Designing a nanobody against the S4 domain-containing protein YaaA

The target is YaaA, an S4 domain-containing protein from the Terrabacteria group. Its site for this nanobody brings together an N-terminal strand, part of a helix, and a strand and loop near the C-terminus.

Target sequence: MKKIFISTEYITLNQFLKMAGLINNGGQAKFWLLENEVIVDKKKEDRRGRKLYDQMIVKIGNQLYQIVKTDESR

Starting nanobody: EVQLVESGGGVVQPGRSLRLSCAASGFTISSYAMHWVRQAPGKGLEWIGNIQPGGTTYYNPSLKSLVTISRDDSTNTLYLQMNSLRAEDTAIYYCAKNLDPDPLIIFSENNLYWGKGTLVTVSS

A model of the two together, with the target as the first chain:
């Protein structure tokens, strides 16, 4: 399981896809989601704007990802 | 040419502290998010934390109380301070430069330029 660390309360699915290296820019997300199945917390998801919060699990093929919120430190 | 050279690794007794350095060349360290990442023998990569261009730091929540990341812009050097070391902290420690400046994702292993690594062995 790979961890995706975020500094905000959530990221959108298209932001996730870009930073996971699955797309090159957010404009590609809608087309990519038509061709690839994404499971978010055991439910199929095809919305590029789906909000992904801390501890949520994203499955793409056989790869699992966990969203982990980290707090800023000064 | 971009180069990242970690140093300061070695054998250290449990309970001790250690500071690692990462000498950067070929770019200005304060212009990019800079990361520390480690890999214990036979394990996957573990993100430790980063420091952003403005100086804000973010840490892996599981390590937050044990580590401090800092940067010296005048020497173009990144630092990792580690405290209360234990055997499970034995790993190769890498510094890494962020490739994509996306401000919403703090760490993605596919978005990094990696240093050479320095070995830390915590042995009683």
């Amino acid at each position: 399981m790979k961890k995706i660390f975020i500094s905000t309360e959530y990221i959108t699915l298209n932001q996730f896809l870009k930073m996971a290296g699955l797309i090159n820019n957010g404009g590609q997300a809608k087309f990519w989601l038509l061709e690839n199945e994404v499971i978010v917390d055991k439910k199929k998801e095809d919305r590029r704007g789906r909000k992904l919060y801390d501890q949520m699990i994203v499955k793409i093929g056989n790869q699992l990802y966990q969203i982990v919120k980290t707090d800023e430190s000064r | 040419e971009v180069q990242l050279v970690e140093s300061g690794g070695g054998v250290v007794q449990p309970g001790r502290s250690l500071r690692l350095s990462c000498a950067a060349s070929g770019f200005t360290i304060s212009s990019y998010a800079m990361h520390w990442v480690r890999q214990a023998p036979g394990k996957g990569l573990e993100w430790i934390g980063n420091i952003q261009p403005g100086g804000t730091t973010y840490y892996n929540p599981s390590l937050k109380s044990l580590v401090t990341i800092s940067r010296d812009d005048s020497t173009n050097t990144l630092y990792l301070q580690m405290n209360s070391l234990r055997a499970e902290d034995t790993a190769i420690y890498y510094c890494a430069k962020n490739l994509d400046p996306d401000p919403l994702i703090i760490f993605s292993e596919n978005n990094l330029y990696w240093g050479k690594g320095t070995l830390v062995t915590v042995s009683s």

Numbering runs sequentially along each chain rather than by an antibody convention. On the target, the site includes strand residues K2 to I6, V68 and K69, helix residues Q15 and K18 to A20, and loop residues S7, T8, I11, G21 and T70 to S73. The starting binder meets it with CDR2, CDR3 and nearby framework residues.

Every structure here, and every gain, loss or lack of change, is computed rather than measured. Each variant is made from and compared with the reference, the best design so far, which at first is the starting nanobody.

F107Y, in CDR3, leaves predicted affinity about the same. The binder's phenylalanine lies against target F5, and tyrosine does likewise, with no new contact from its added hydroxyl. The edit is not kept.

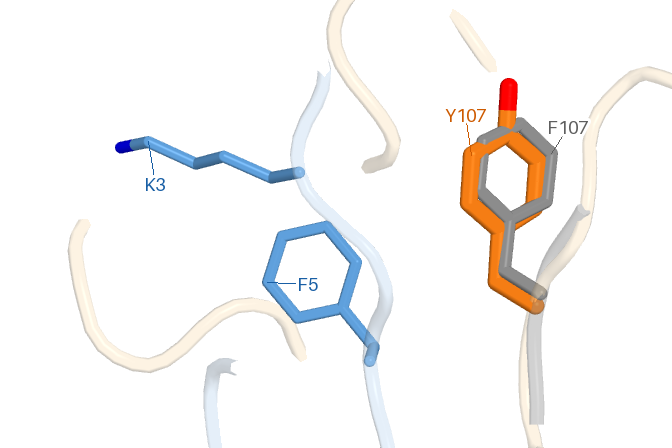
Binder edit F107Y near target K3 and F5, with the old side chain gray, the new one orange and target residues blue. The close-ups each come from a single predicted structure, whose polar contacts are dashed; the text goes by what most predictions agree on, which may be fewer bonds.

I105V, also in CDR3, is computed to be neutral. Valine is one carbon smaller than isoleucine but still reaches the hydrophobic side chain of target M19. The starting design remains the reference.

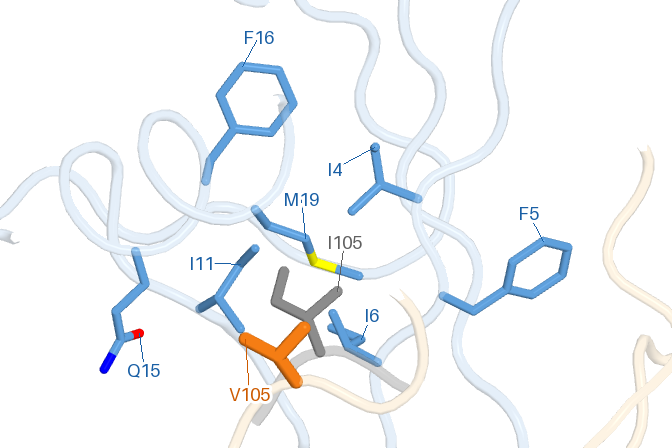
Binder edit I105V with target I11, Q15 and M19.

L104F and F107Y together are predicted to improve binding. In CDR3, L104 only grazes the target, whereas F104 rests against target T8 and Q15 and hydrogen bonds through its backbone to target S7. Binder Y107 adds a main-chain hydrogen bond with target F5, and binder I105, E109 and N110 gain packing against target Q15, K2 and A20, respectively. Since F107Y alone is neutral, the larger ring at 104 probably helps seat the loop, although the edits may cooperate. This variant becomes the reference.

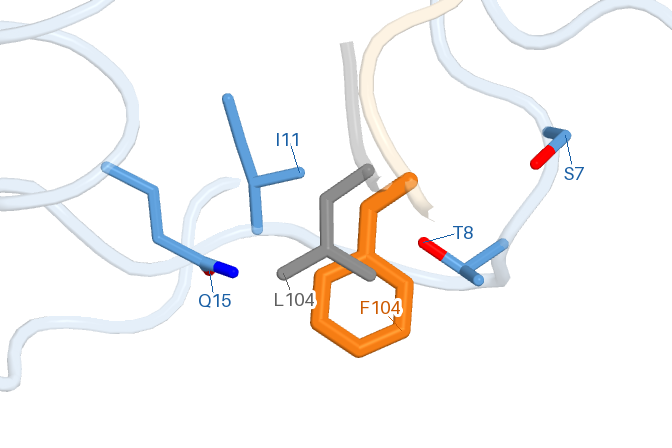
Binder edit L104F with target S7, T8, I11 and Q15.

T57N with Y107I gives a poorer predicted binder. In the reference, T57 of CDR2 hydrogen bonds to target S73, and binder Y107 lies along target F5. The variant cannot be placed reliably on the target, so its contacts are unknown. Losing the aromatic ring is a plausible cause, but the two edits are not separated. Neither is kept.

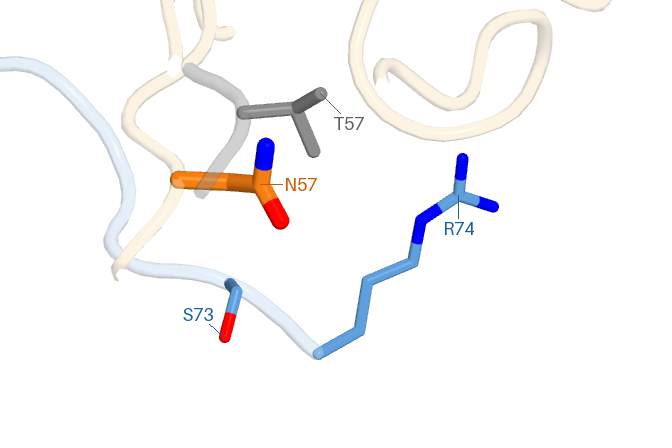
Binder edit T57N with target S73 and R74.

With Y58R, in CDR2, predicted affinity decreases. The tyrosine spans target S7, T70, D71 and E72, while arginine retains only S7 and E72, despite a charge that might seem to suit this acidic loop. Nearby, binder Y59 trades its hydrogen bond to target T70 for one to D71, and binder P61 loses contact with target F5. A flexible chain apparently fills this space less well than a flat ring, and the reference stands.

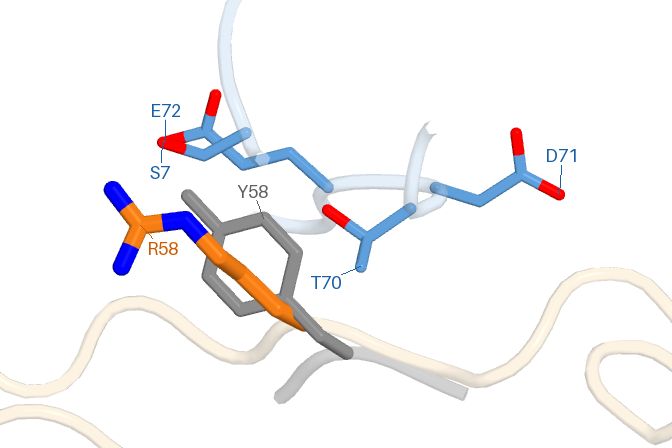
Binder edit Y58R with target S7, T70, D71 and E72.

The CDR3 pair I105L and N110I is computed to be unfavorable. Binder I105 had touched target I11, Q15 and M19, and N110 had hydrogen bonded to the backbone of target A20. Leucine branches differently, and an isoleucine side chain cannot form that bond, but the modelled complex is too uncertain to show which matters. Both edits are dropped.

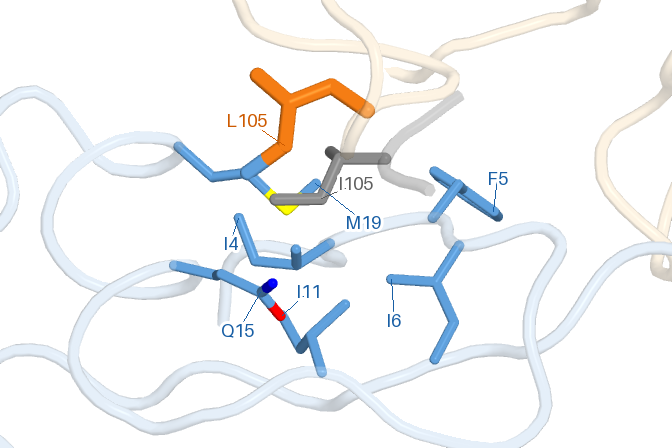
Binder edit I105L with target I11, Q15 and M19.

Y58F makes little difference to predicted binding. Phenylalanine preserves the contacts with target S7, T70, D71 and E72. Set beside the arginine result, this suggests that the ring does the work and the hydroxyl is dispensable. The reference keeps Y58.

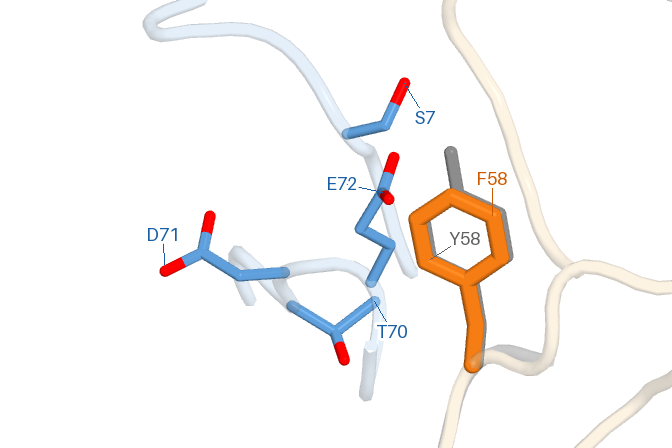
Binder edit Y58F with target S7, T70, D71 and E72.

T57N with D100N yields a better predicted binder. Binder N57 keeps the main-chain hydrogen bond with target S73 but lacks threonine's additional bond. In CDR3, D100 forms a salt bridge with target K18 in the starting design, yet in the reference it merely brushes target M19, and N100 has no persistent contact. Binder I105 also loses touch with target Q15. The contacts do not explain the gain, and both edits pass into the new reference.

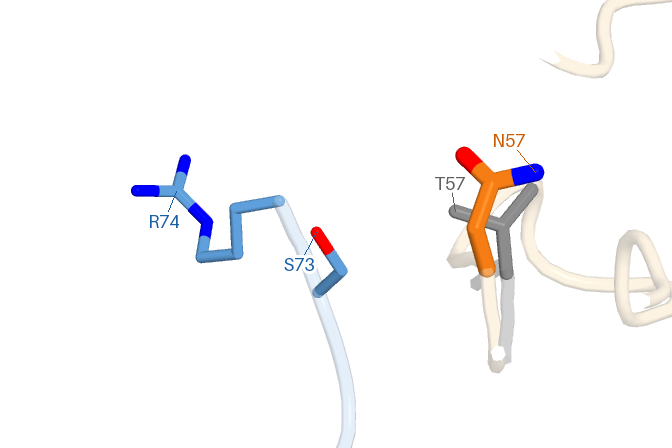
Binder edit T57N with target S73 and R74.

On this background, I105V leaves predicted affinity essentially unchanged. Either side chain sits against target I11 and M19, so the extra carbon of isoleucine seems to add little. The reference retains I105.

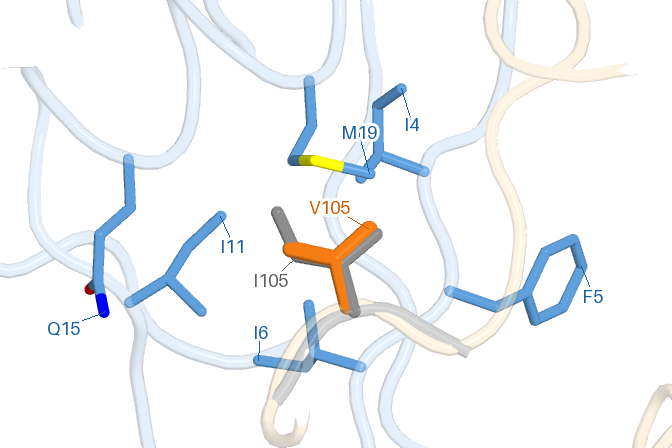
Binder edit I105V with target I11, Q15 and M19.

N57T combined with I106M is predicted to impair binding. Threonine keeps the main-chain bond with target S73. In CDR3, methionine preserves the backbone bond with target F5 and the contacts with S7 and T70, but leans on F5 in place of I6. Binder Y58 loses target S7 and T70, and binder Y59 loses its bond to T70. A loosened CDR2 may account for the result, though neither edit can be blamed alone. Both are discarded.

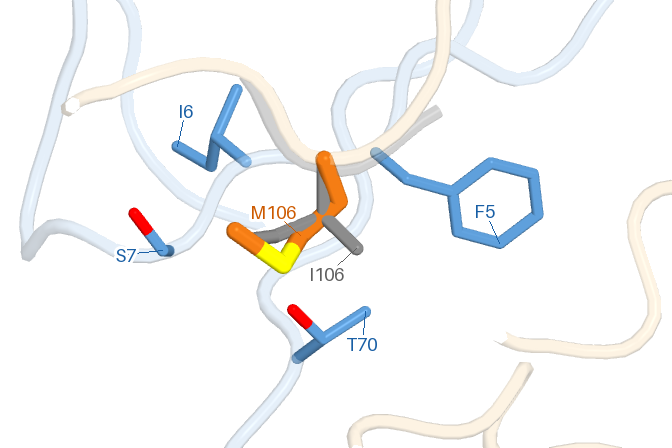
Binder edit I106M with target F5, I6, S7 and T70.

F104P makes the nanobody less likely to bind, by the model. Proline retains the hydrogen bonding with target S7 and the contact with T8, but touches I11 instead of Q15. Binder P103 loses its bond to target S7, and binder D102 parts from target M19. The small, rigid ring probably lacks phenylalanine's reach and alters the loop, so F104 stays.

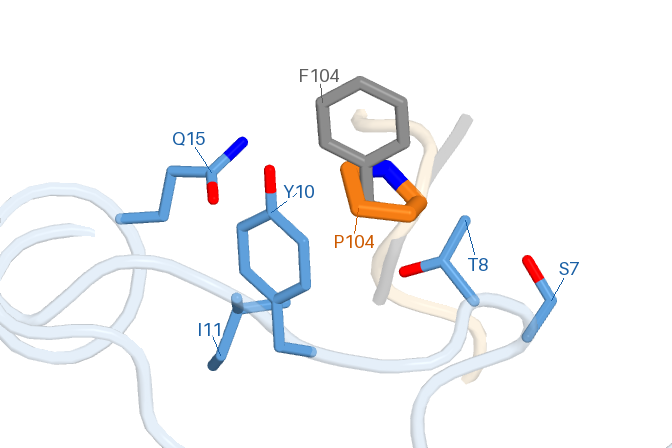
Binder edit F104P with target S7, T8, I11 and Q15.

With N111G, in CDR3, predicted affinity increases. The asparagine had rested against target M19, whereas glycine makes no lasting contact, so direct interactions do not account for the gain. Glycine allows backbone angles that other residues disfavor and may ease the loop into position. This variant is the new reference.

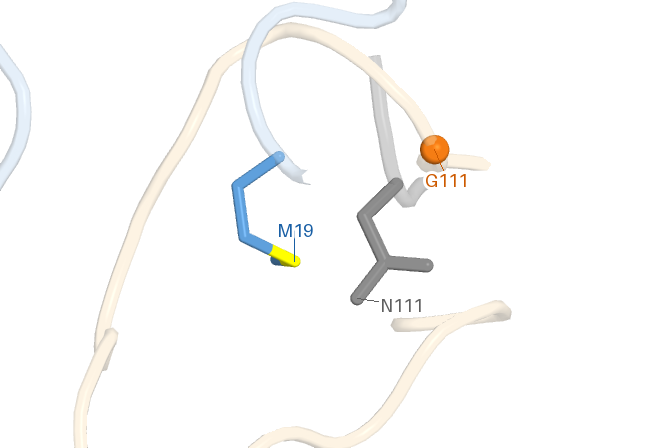
Binder edit N111G with target M19.

N57I is computed to be unfavorable. The main-chain bond with target S73 survives, but binder I106 loses its contact with target T70. A hydrophobic side chain may be poorly suited to the target's polar tail, although the contacts offer little direct evidence. N57 is retained.

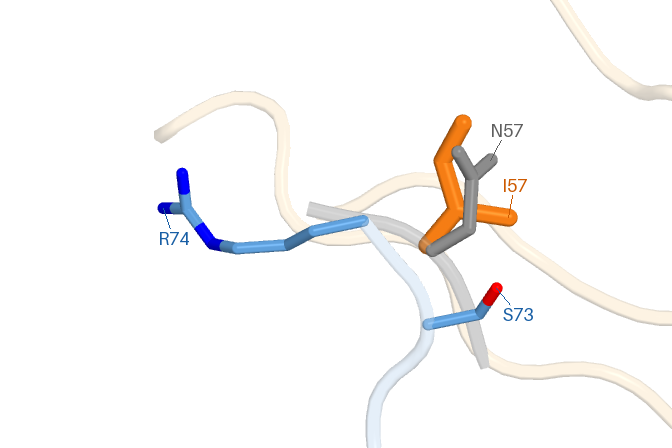
Binder edit N57I with target S73 and R74.

Y59R with S108D produces a far poorer predicted binder. In CDR2, Y59 had bonded through its backbone to target T70 and lain against S73, while arginine forms a salt bridge and a main-chain bond with target D71. In CDR3, S108 had hydrogen bonded to the backbone of target M19, while aspartate finds no stable partner, perhaps because a carboxylate cannot donate a hydrogen bond. Binder Y107 also loses its main-chain bond with target F5. The new salt bridge evidently does not offset the other changes, and the pair is rejected.

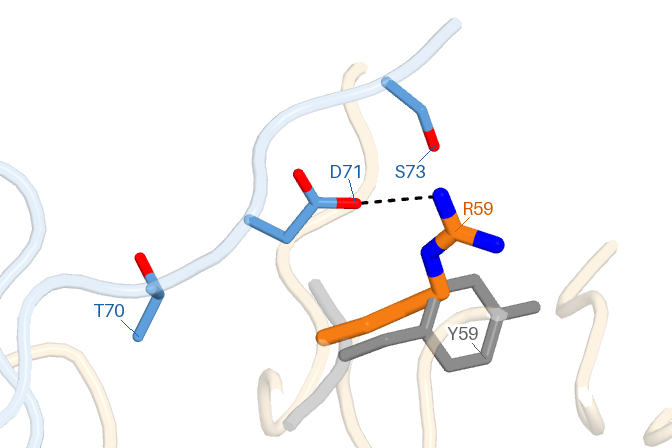
Binder edit Y59R with target T70, D71 and S73.

I105W and E109W, both in CDR3, are predicted to impair binding severely. In the reference, I105 fits against target I11 and M19, and E109 forms a salt bridge with target K2. No dependable arrangement emerges for the variant. Tryptophan could crowd the first position and removes the charge at the second, but their shares are unknown. The reference is unchanged.

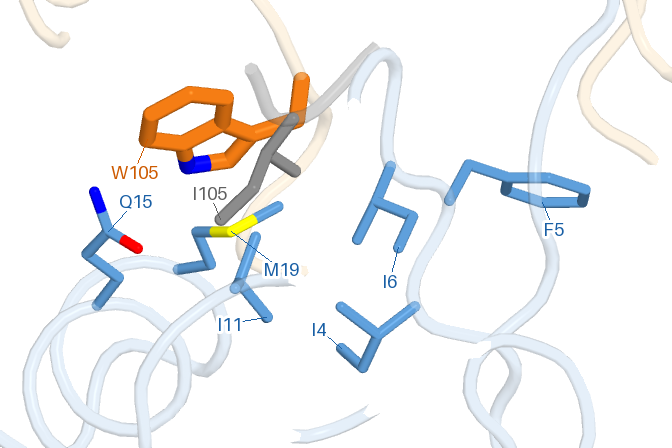
Binder edit I105W with target I11, Q15 and M19.

With N57T and F104L, which restore two starting residues, predicted affinity decreases sharply. Threonine regains its extra hydrogen bond to target S73. Leucine still touches target T8 but loses Q15 and part of the hydrogen bonding to S7. Since proline also fails to reach Q15, the result fits a preference for phenylalanine at 104, though N57T may contribute. Neither reversion is kept.

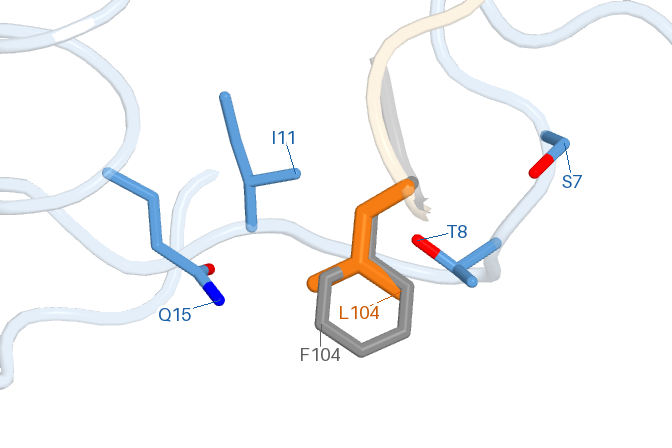
Binder edit F104L with target S7, T8, I11 and Q15.

Y58R with Y107W is much less likely to bind, by the model. The edits remove the ring that spans target S7 and T70 to E72 and enlarge the one beside target F5. The variant's placement is too uncertain to assign contacts. Y58R was already unfavorable alone, so the effect of tryptophan remains unresolved, and both tyrosines stay.

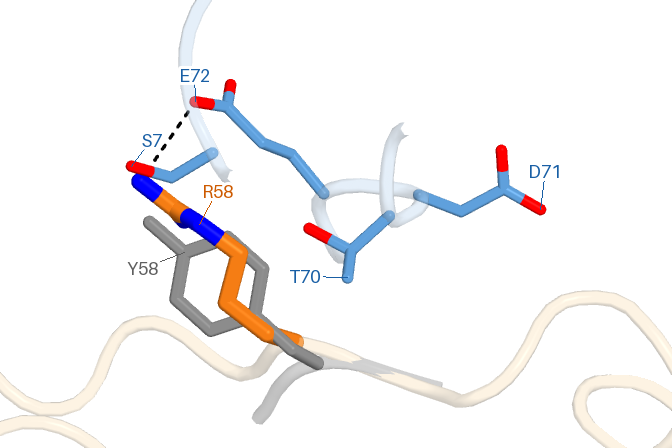
Binder edit Y58R with target S7, T70, D71 and E72.

I105V, now in a reference carrying G111, is predicted to improve binding. Valine touches target I11 and M19 just as isoleucine does, and binder P103 loses its hydrogen bond to target S7, so the contacts leave the gain unexplained. The same edit was neutral before N111G, which suggests that its effect depends on the rest of the loop. It is carried forward.

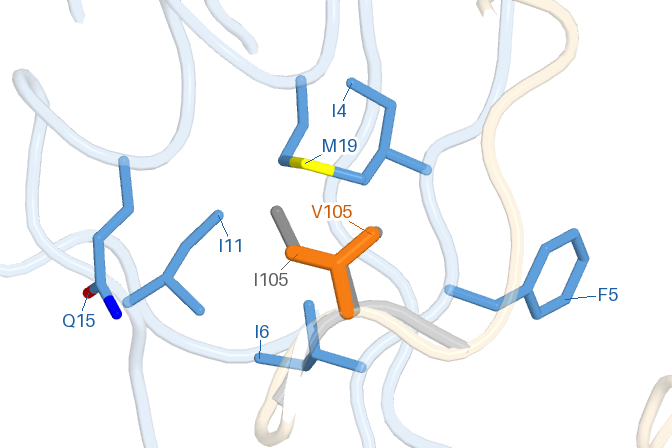
Binder edit I105V with target I11, Q15 and M19.

This variant is the best design overall. It carries T57N, D100N, L104F, I105V, F107Y and N111G, is a far better predicted binder than the start, and has a confidently modelled interface.

Final nanobody: EVQLVESGGGVVQPGRSLRLSCAASGFTISSYAMHWVRQAPGKGLEWIGNIQPGGTNYYNPSLKSLVTISRDDSTNTLYLQMNSLRAEDTAIYYCAKNLNPDPFVIYSENGLYWGKGTLVTVSS

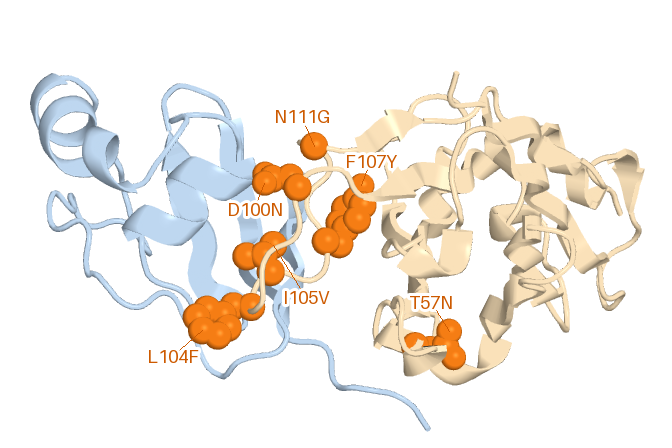
The final complex, with the target pale blue, the binder pale orange and side chains that differ from the start as orange spheres.

Against this target, the predictions favor a CDR3 whose backbone pairs with target F5 and S7 through binder positions 104, 106 and 107. The preferred side chains are phenylalanine at 104, reaching target T8 and Q15, a compact branched residue at 105 against target I11 and M19, and a phenylalanine or tyrosine ring at 107. Binder I106, S108, E109 and N110 are worth preserving for their packing and polar contacts, although they were changed only in paired edits. Glycine is favored at 111, and asparagine at 100 together with asparagine at 57.

In CDR2, the predictions favor an aromatic ring at 58 across the target's C-terminal loop, flanked by backbone hydrogen bonds from 57 and 59, while framework W47 and P61 cover target F5 and T70. They disfavor isoleucine at 57, arginine at 58 and proline at 104, as well as the pairs Y59R with S108D and I105W with E109W. Overall, they favor side chains that fit closely and preserve backbone pairing over added positive charge near the target's acidic loop.